# Mutations at an antibody interface with PPT2

A helix-borne tryptophan of human lysosomal thioesterase PPT2 lay at the centre of the site covered by the starting antibody Fv.

Target sequence: SYKPVIVVHGLFDSSYSFRHLLEYINETHPGTVVTVLDLFDGRESLRPLWEQVQGFREAVVPIMAKAPQGVHLICYSQGGLVCRALLSVMDDHNVDSFISLSSPQMGQYGDTDYLKWLFPTSMRSNLYRICYSPWGQEFSICNYWHDPHHDDLYLNASSFLALINGERDHPNATVWRKNFLRVGHLVLIGGPDDGVITPWQSSFFGFYDANETVLEMEEQLVYLRDSFGLKTLLARGAIVRCPMAGISHTAWHSNRTLYETCIEPWLS

Starting Fv: VH: QVQLVQSGAEVKKPGSSVKVSCKASGGTFSSYAISWVRQAPGQGLEYLGYIIPIFGTTNYNEKFKGRVTITADKSTSTAYMELSSLRSEDTAVYYCARGGYDSYGYEPFDYWGQGTMVTVSS VL: DVVMTQSPLSLPVTLGQPASISCRSSQSLVYSDGNTYLYWFQQRPGQSPRRLIYKVSNRDSGVPDRFSGSGSGTDFTLKISRVEAEDVGVYYCMQGTQWPFTFGQGTKLEIK

Backbone model:
């Protein structure tokens, strides 16, 4: 029989968005127990990410307990950050495949569709001022906002991303790395036509330098220092990179070719 | 020069609702925290909540959860605070305030409205 | 919630003399970014509050240099080196480190 699958949604999202993904799993892996977690839906997805991590932790514990052989995580967009933090804070998780579906793993520095309703001009160059304050850090978007032109503010003010990336010292960093390294596979999915994740290479742990030139995962300090285990996982052959062009941000969980190519092989 | 102008004083009966407006002029609105603070007669200041209109969402003090709603209209640069199920203890001056940016970053409560007296009496 | 305790609550002062107001928080106000989000406000009779000091010791534009803020961790002080008639009012400290952000009870400064 197949390991249970736990699905974690993204910003302004809900469990309904995954109905096609559920169909694909049922077709290729009949009998698989799939749980799409129905927490922090819609505007609740703007709650601080540590609050969301705690809530999702409480929900996954009984599922993992019933499956001593392990589980898989499929985590979409903002949900991929929630899941990575979850794997760091849980010393008893039994996750085999962590499937990160177009998630801003190194942060976000771009206008998204929901921000276009708010700005007559580009706001990415100005958002750092409120995001890197206690008032802004009360909202999830600011928890992973990463302005490459104000890296000093990011490193000091980020209450979430800089910590789980090991970019700022934290007393739990060693334990978090140990816990994250218990994962069997890290499957990174994303692509150049996403339209929301900026830069799209954030889904593969790439990100901008100060000149907005993308540095890939292996060029990032967090990789080179092995801050939370990326270098170790790569050396084990545990990192799978599955880029796919032609898929917009809202289509990752409803594209059959993407599922068959990038997700299906990892749902043992 | 930023100015915050609030709607006029209100007298309300217990159990009703009040909606106070706060209009900003002379500056931008959407990328700041717009805060609501009240002051009962002879008492100190109490934070109700704030909105950052650029995110379209709010942070509320749990003490007022379920009774307070804060909204903003970016096209008119106006924020609103609505308090429902009014009690005599809600009699207070209600202030809006906007933050500001300086060379050191974001700072709260840079500009204050003139205050709106809400009196709840039977 | 972080409790902000001011002392004294009433402060009669002779014109031209110094004044000192204490503010204590129930937990450290040092945020994860290393900043201390402690603010001081002045409310003159019949007026809206006005920010005087941000982040412990930084005077706002237009605030006379006779006002100064100091402190760290949980203990903070607002000082007025020479009280003037225009300084009459209520002074509040506020913390901006942990939501909900909270104010002290206020200190009423009067000329005796």
């Amino acid at each position: 029989s197949y390991k249970p699958v736990i699905v974690v949604h993204g910003l302004f999202d809900s469990s309904y968005s995954f109905r096609h993904l559920l169909e694909y799993i049922n077709e290729t892996h009949p009998g698989t127990v799939v749980t799409v977690l129905d927490l922090f839906d819609g505007r609740e997805s703007l709650r601080p990410l540590w609050e969301q991590v705690q809530g999702f932790r409480e929900a996954v514990v009984p599922i993992m307990a019933k499956a001593p052989q392990g589980v898989h995580l499929i985590c979409y967009s903002q949900g991929g950050l929630v899941c990575r933090a979850l794997l760091s804070v849980m010393d008893d998780h039994n996750v085999d495949s962590f499937i990160s579906l177009s998630s801003p793993q190194m942060g976000q520095y771009g206008d998204t569709d929901y921000l276009k309703w708010l700005f007559p001009t580009s706001m990415r160059s100005n958002l750092y001022r409120i995001c890197y304050s206690p008032w802004g850090q009360e909202f999830s978007i600011c928890n992973y906002w990463h302005d490459p032109h104000h890296d000093d503010l990011y490193l000091n003010a980020s209450s979430f991303l800089a910590l789980i990336n090991g970019e700022r010292d934290h007393p739990n960093a060693t334990v978090w790395r140990k816990n994250f390294l218990r994962v069997g596979h890290l499957v990174l999915i994303g692509g150049p036509d996403d339209g929301v994740i900026t830069p799209w290479q954030s889904s593969f742990f790439g990100f901008y330098d100060a000149n907005e030139t993308v540095l890939e995962m292996e060029e990032q300090l967090v990789y080179l220092r092995d801050s939370f285990g990326l270098k170790t996982l790569l050396a084990r052959g545990a990192i799978v990179r599955c880029p796919m062009a032609g898929i917009s941000h809202t289509a990752w969980h409803s594209n059959r070719t993407l599922y068959e190519t990038c997700i299906e092989p990892w749902l043992s | 020069q930023v100015q915050l102008v609030q709607s006029g004083a209100e007298v309300k009966k217990p159990g009703s609702s009040v909606k106070v407006s706060c209009k900003a002029s002379g500056g931008t609105f959407s990328s700041y925290a717009i805060s609501w603070v009240r002051q009962a007669p002879g008492q100190g200041l109490e934070y109700l909540g704030y909105i950052i209109p650029i995110f379209g969402t709010t942070n509320y003090n749990e003490k007022f959860k379920g009774r307070v709603t804060i909204t903003a209209d970016k096209s008119t640069s106006t924020a609103y605070m609505e308090l429902s199920s009014l009690r005599s203890e809600d009699t207070a001056v209600y202030y809006c305030a906007r933050g500001g940016y300086d060379s050191y970053g974001y700072e709260p409560f840079d500009y204050w409205g003139q205050g709106t007296m809400v009196t709840v009496s039977s | 919630d972080v409790v902000m305790t001011q002392s004294p609550l009433s402060l009669p002062v002779t014109l031209g003399q110094p004044a000192s107001i204490s503010c204590r928080s129930s937990q450290s106000l040092v945020y994860s970014d290393g900043n201390t989000y402690l603010y001081w406000f002045q409310q003159r009779p019949g007026q809206s509050p006005r920010r005087l000091i941000y982040k412990v010791s930084n005077r706002d534009s237009g605030v006379p240099d006779r006002f100064s803020g100091s402190g760290s961790g949980t203990d903070f002080t607002l000082k007025i080196s020479r009280v003037e008639a225009e300084d009459v009012g209520v002074y509040y400290c506020m913390q901006g480190t942990q939501w909900p952000f909270t104010f002290g009870q206020g200190t009423k400064l009067e000329i005796k």

Both antibody chains surrounded this residue, target W135. All structures and binding effects, however plausible, were computed rather than measured. Numbering is sequential along each chain.

## Heavy-chain Y101E, light-chain D33I

Heavy-chain Y101 rested against target R129, and light-chain D33 made a backbone hydrogen bond with target N156. With these mutations, predicted binding appeared diminished, so the starting Fv remained the current lead. E101 gained a salt bridge to R129, but I33 lost the hydrogen bond, possibly the greater effect.

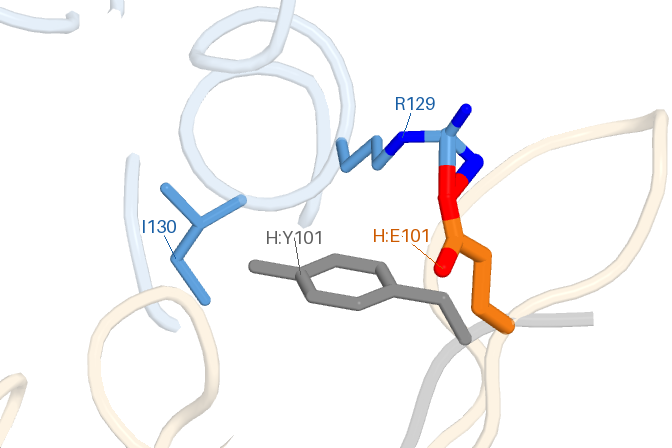
Heavy-chain Y101E beside target R129 and I130, with the old side chain gray, the new orange and target residues blue. Only one of the repeated predictions is pictured each time, with dashes for its possible hydrogen bonds; some don't hold up in repeat predictions, and the text doesn't count them.

## Heavy-chain T58A, light-chain W99F

Heavy-chain T58 grazed target F139, while light-chain W99 lay against target E138. Upon mutation, the complex was predicted to form slightly more readily, and this variant became the current lead. F99 kept its contact and A58 stayed marginal, leaving the gain unexplained.

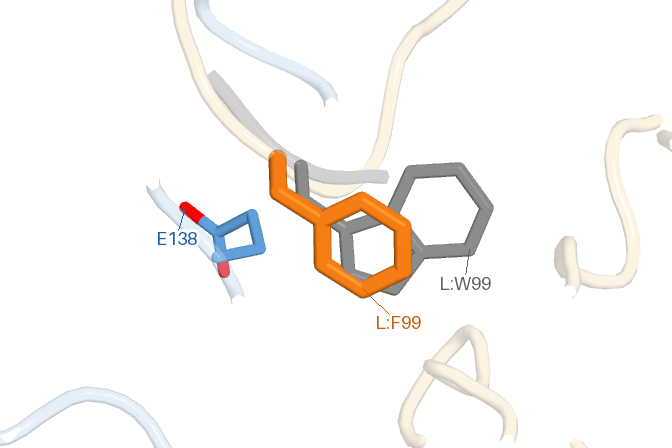
Light-chain W99F beside target E138.

## Heavy-chain A33F/F55M/Y106F, light-chain S32F/Y39M

Heavy-chain A33, F55 and Y106 touched target W135, I141 and I130, respectively; light-chain S32 hydrogen-bonded to target N156, and light-chain Y39 grazed W135. The computed verdict was strongly unfavorable, and the variant was dropped. M55 lost I141, M39 lost steady contact, and the light-chain hydrogen bonds to N156 disappeared. Any of these could have contributed.

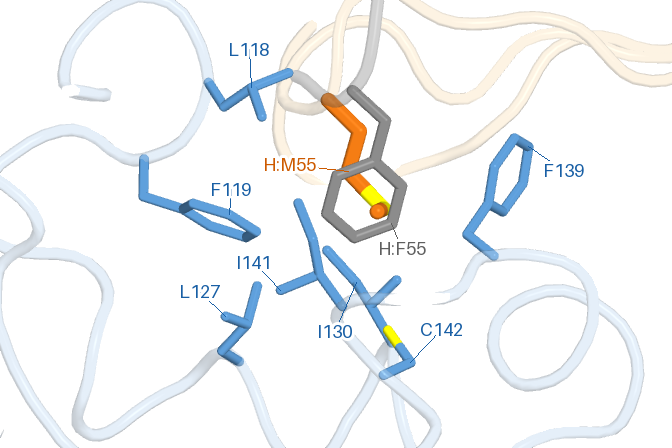
Heavy-chain F55M among target residues including F119, F139, I141 and C142.

## Heavy-chain I54W, light-chain D33N/F101Y

Heavy-chain I54 contacted target L115, L118 and F119; light-chain D33 bonded to target N156, and light-chain F101 met target P134 and W135. In this variant, predicted recognition was essentially unchanged, and the current lead stood. W54 reached target M123 and L127 and Y101 hydrogen-bonded to W135, perhaps offsetting the bonds lost at N156.

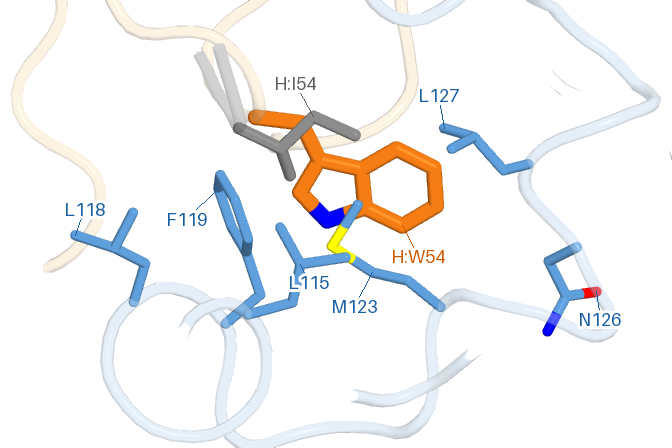
Heavy-chain I54W among target residues including F119, M123 and L127.

## Heavy-chain S31D/A33S/G100S, light-chain Q98K/F99W

Heavy-chain S31 grazed target I130, heavy-chain A33 touched target W135, and light-chain F99 met target E138; the other two lacked steady contacts. After these mutations, the Fv was expected to bind tighter and became the current lead. Of the five, only the restored W99 steadily touched the target. Heavy-chain Y47 regained a hydrogen bond to W135, which may have helped, but no mutation could be singled out.

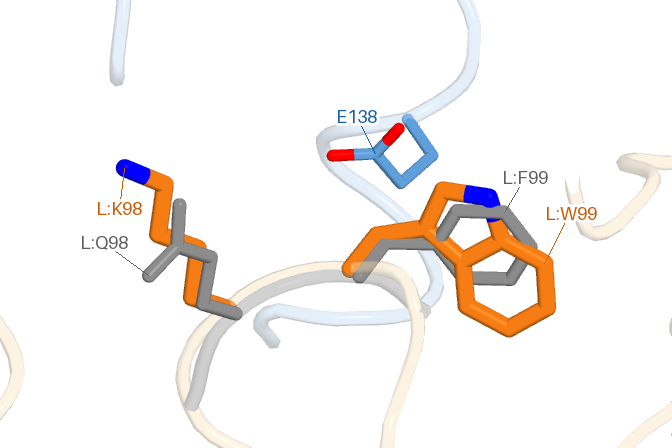
Light-chain Q98K/F99W with target E138.

## Heavy-chain Y50F, light-chain W99R

Heavy-chain Y50 hydrogen-bonded to the backbone of target W135, and light-chain W99 contacted target E138. The pair seemed to hurt modelled binding and was discarded. R99 formed salt bridges with target E51 and E138, but W135 lost its bonds to heavy-chain positions 47 and 50. Removing the tyrosine hydroxyl or the tryptophan ring may have outweighed the charge pairing.

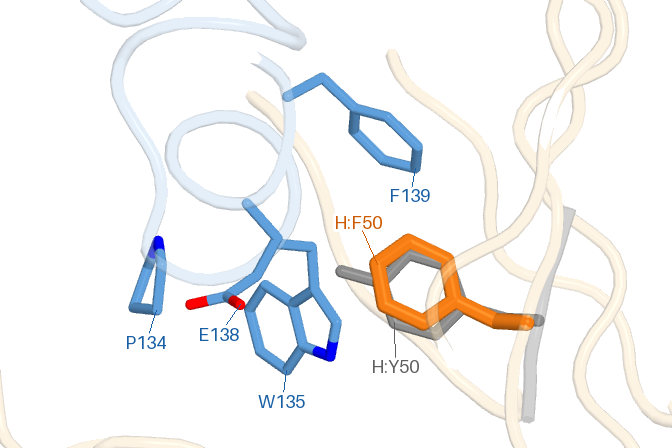
Heavy-chain Y50F with target P134, W135, E138 and F139.

## Heavy-chain S33A/S103D

Neither serine touched the target consistently. In the presence of S33A/S103D, predicted binding appeared enhanced, and both were carried forward. A33 only brushed target I130 and W135, and D103 made no lasting contact, so the contacts offered little explanation.

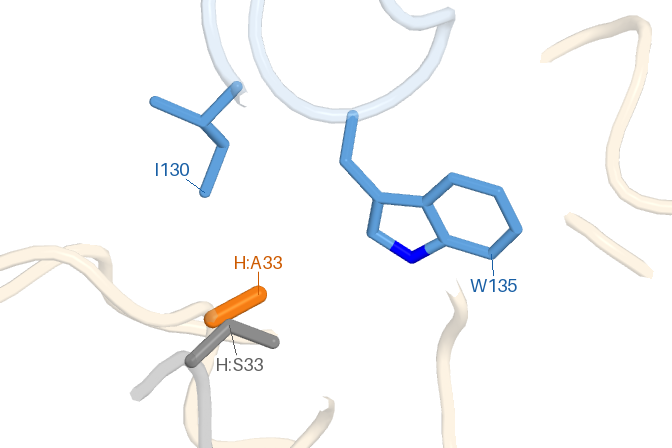
Heavy-chain S33A with target I130 and W135.

## Heavy-chain I52V/P108F

Heavy-chain I52 lay against target I130 and F139, and heavy-chain P108 against target W135. Upon I52V/P108F, the complex was predicted to form far less readily, and the current lead stayed. Both replacements kept those contacts, but heavy-chain Y47 lost its bond to W135. A bulky ring replacing rigid proline may have distorted the pocket, although the valine could also have mattered.

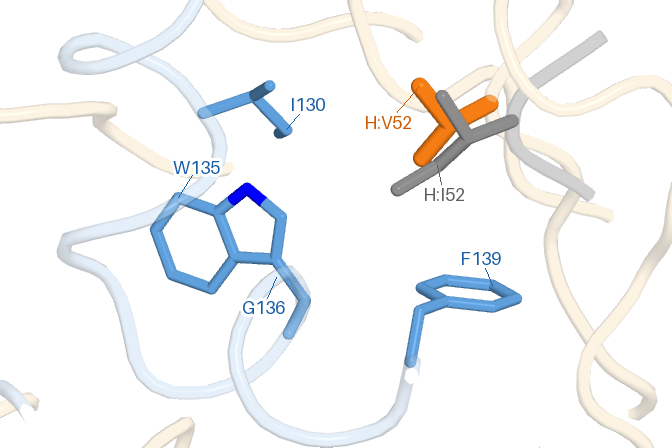
Heavy-chain I52V with target I130, W135, G136 and F139.

## Heavy-chain T57G

Heavy-chain T57 contacted target R43, L46 and F139. For T57G, the computed verdict was neutral, and it was not adopted. Glycine merely skimmed L46 and F139, suggesting that the threonine side chain contributed little overall.

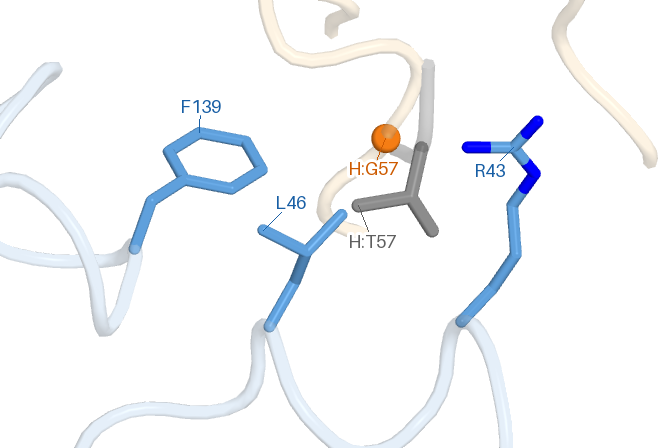
Heavy-chain T57G with target R43, L46 and F139.

## Heavy-chain T57G/E62Q

The same threonine was replaced alongside heavy-chain E62, a framework residue without steady target contact. In this variant, modelled recognition was intact but no better, leaving the current lead unchanged. Q62 likewise made no steady contact, consistent with a minor role.

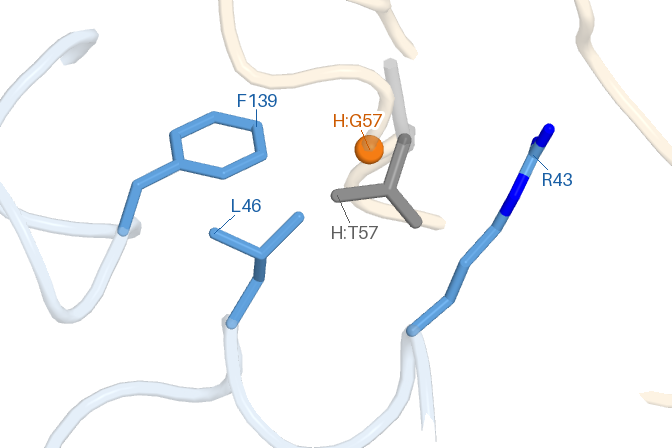
Heavy-chain T57G near target R43, L46 and F139.

## Heavy-chain T57G/N59R

T57G was next paired with a mutation of heavy-chain N59, which hydrogen-bonded to target R47 and E138. After T57G/N59R, the Fv was predicted to bind slightly tighter and became the current lead. R59 formed salt bridges with target E51 and E138 and rested against target P48. Since T57G alone was neutral, arginine probably supplied the gain, perhaps tempered by the nearby positive charge of R47.

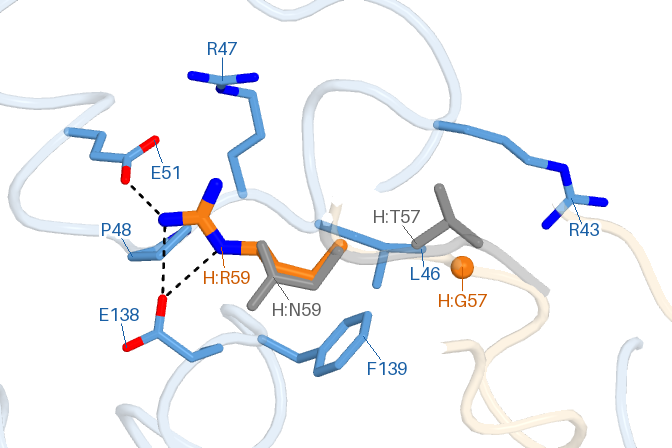
Heavy-chain T57G/N59R with target residues including R47, P48, E51 and E138.

## Heavy-chain Y106W, light-chain M94Y

Both original residues touched target W135, and heavy-chain Y106 also met target I130. The pair seemed to hurt predicted binding slightly and was not kept. W106 retained both contacts, but Y94 scarcely reached W135 and heavy-chain Y47 lost its hydrogen bond there. The larger rings possibly fitted less well.

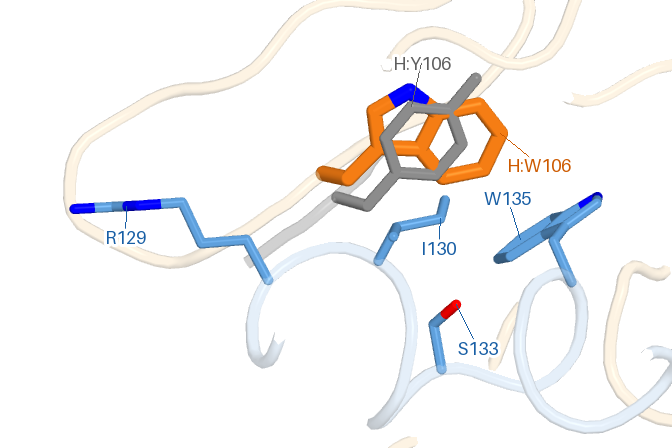
Heavy-chain Y106W with target R129, I130, S133 and W135.

## Heavy-chain G57T/R59E/D103S

Heavy-chain G57 skimmed target L46 and F139, heavy-chain R59 paired with target E51 and E138, and heavy-chain D103 lacked steady contacts. With these mutations, computed binding appeared diminished, and the current lead was retained. T57 recovered its packing, while E59 paired with target R47 but sat near E138. Repulsion between the glutamates was a plausible cause, although losing D103 may also have counted.

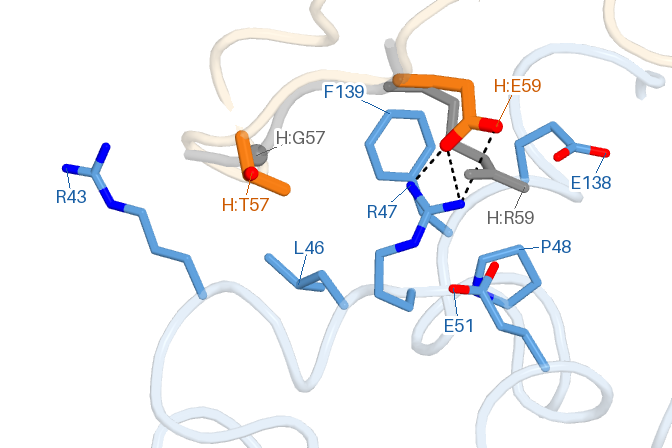
Heavy-chain G57T/R59E with target residues including R47, E51 and E138.

## Heavy-chain Y101W, light-chain S32T/G96W

Heavy-chain Y101 contacted target R129 and I130, light-chain S32 bonded to target N156, and light-chain G96 grazed target P134 and W135. Upon mutation, the complex was expected to form less readily, and the variant was set aside. T32 preserved its bond. Both new tryptophans met W135, which lost its bond to heavy-chain Y47, suggesting crowding.

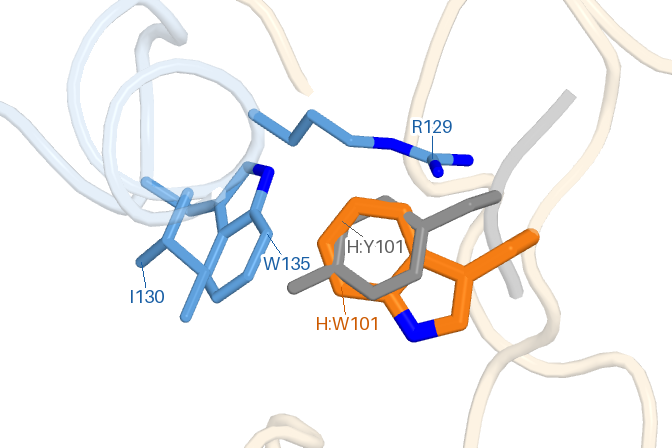
Heavy-chain Y101W with target R129, I130 and W135.

## Heavy-chain S31D/T57G/T58A/N59R/G100S/S103D, light-chain Q98K

The best design overall, reached with T57G/N59R, carried these seven mutations. It was predicted to bind far better than the starting Fv, with a confidently modelled interface.

Final Fv: VH: QVQLVQSGAEVKKPGSSVKVSCKASGGTFSDYAISWVRQAPGQGLEYLGYIIPIFGGARYNEKFKGRVTITADKSTSTAYMELSSLRSEDTAVYYCARGSYDDYGYEPFDYWGQGTMVTVSS VL: DVVMTQSPLSLPVTLGQPASISCRSSQSLVYSDGNTYLYWFQQRPGQSPRRLIYKVSNRDSGVPDRFSGSGSGTDFTLKISRVEAEDVGVYYCMQGTKWPFTFGQGTKLEIK

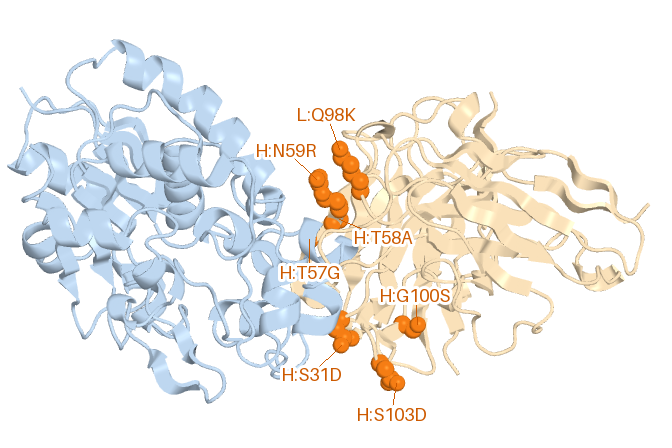
The whole final complex, with PPT2 pale blue, the Fv pale orange and side chains differing from the start as orange spheres.

The predictions favored enclosing target W135 with hydrogen-bonding tyrosines at heavy-chain 47 and 50, supported by heavy-chain Y106 and P108 and light-chain Y39, M94 and F101. Hydrophobic heavy-chain I52, I54 and F55 covered the target patch around F119, I130 and F139. Small polar light-chain S32 and D33 held the backbone of target N156. Near target E51 and E138, the preferred design placed arginine at heavy-chain 59 and an aromatic residue at light-chain 99, while heavy-chain 57 needed no side chain.

The predictions disfavored variants that added bulk around W135, removed the hydroxyl of heavy-chain Y50, placed glutamate at heavy-chain 59, or made light-chain 32 or 33 hydrophobic. Each of these changes came with other mutations, so their individual costs remained inferences. New salt bridges did not guarantee better predicted binding when existing hydrogen bonds were lost.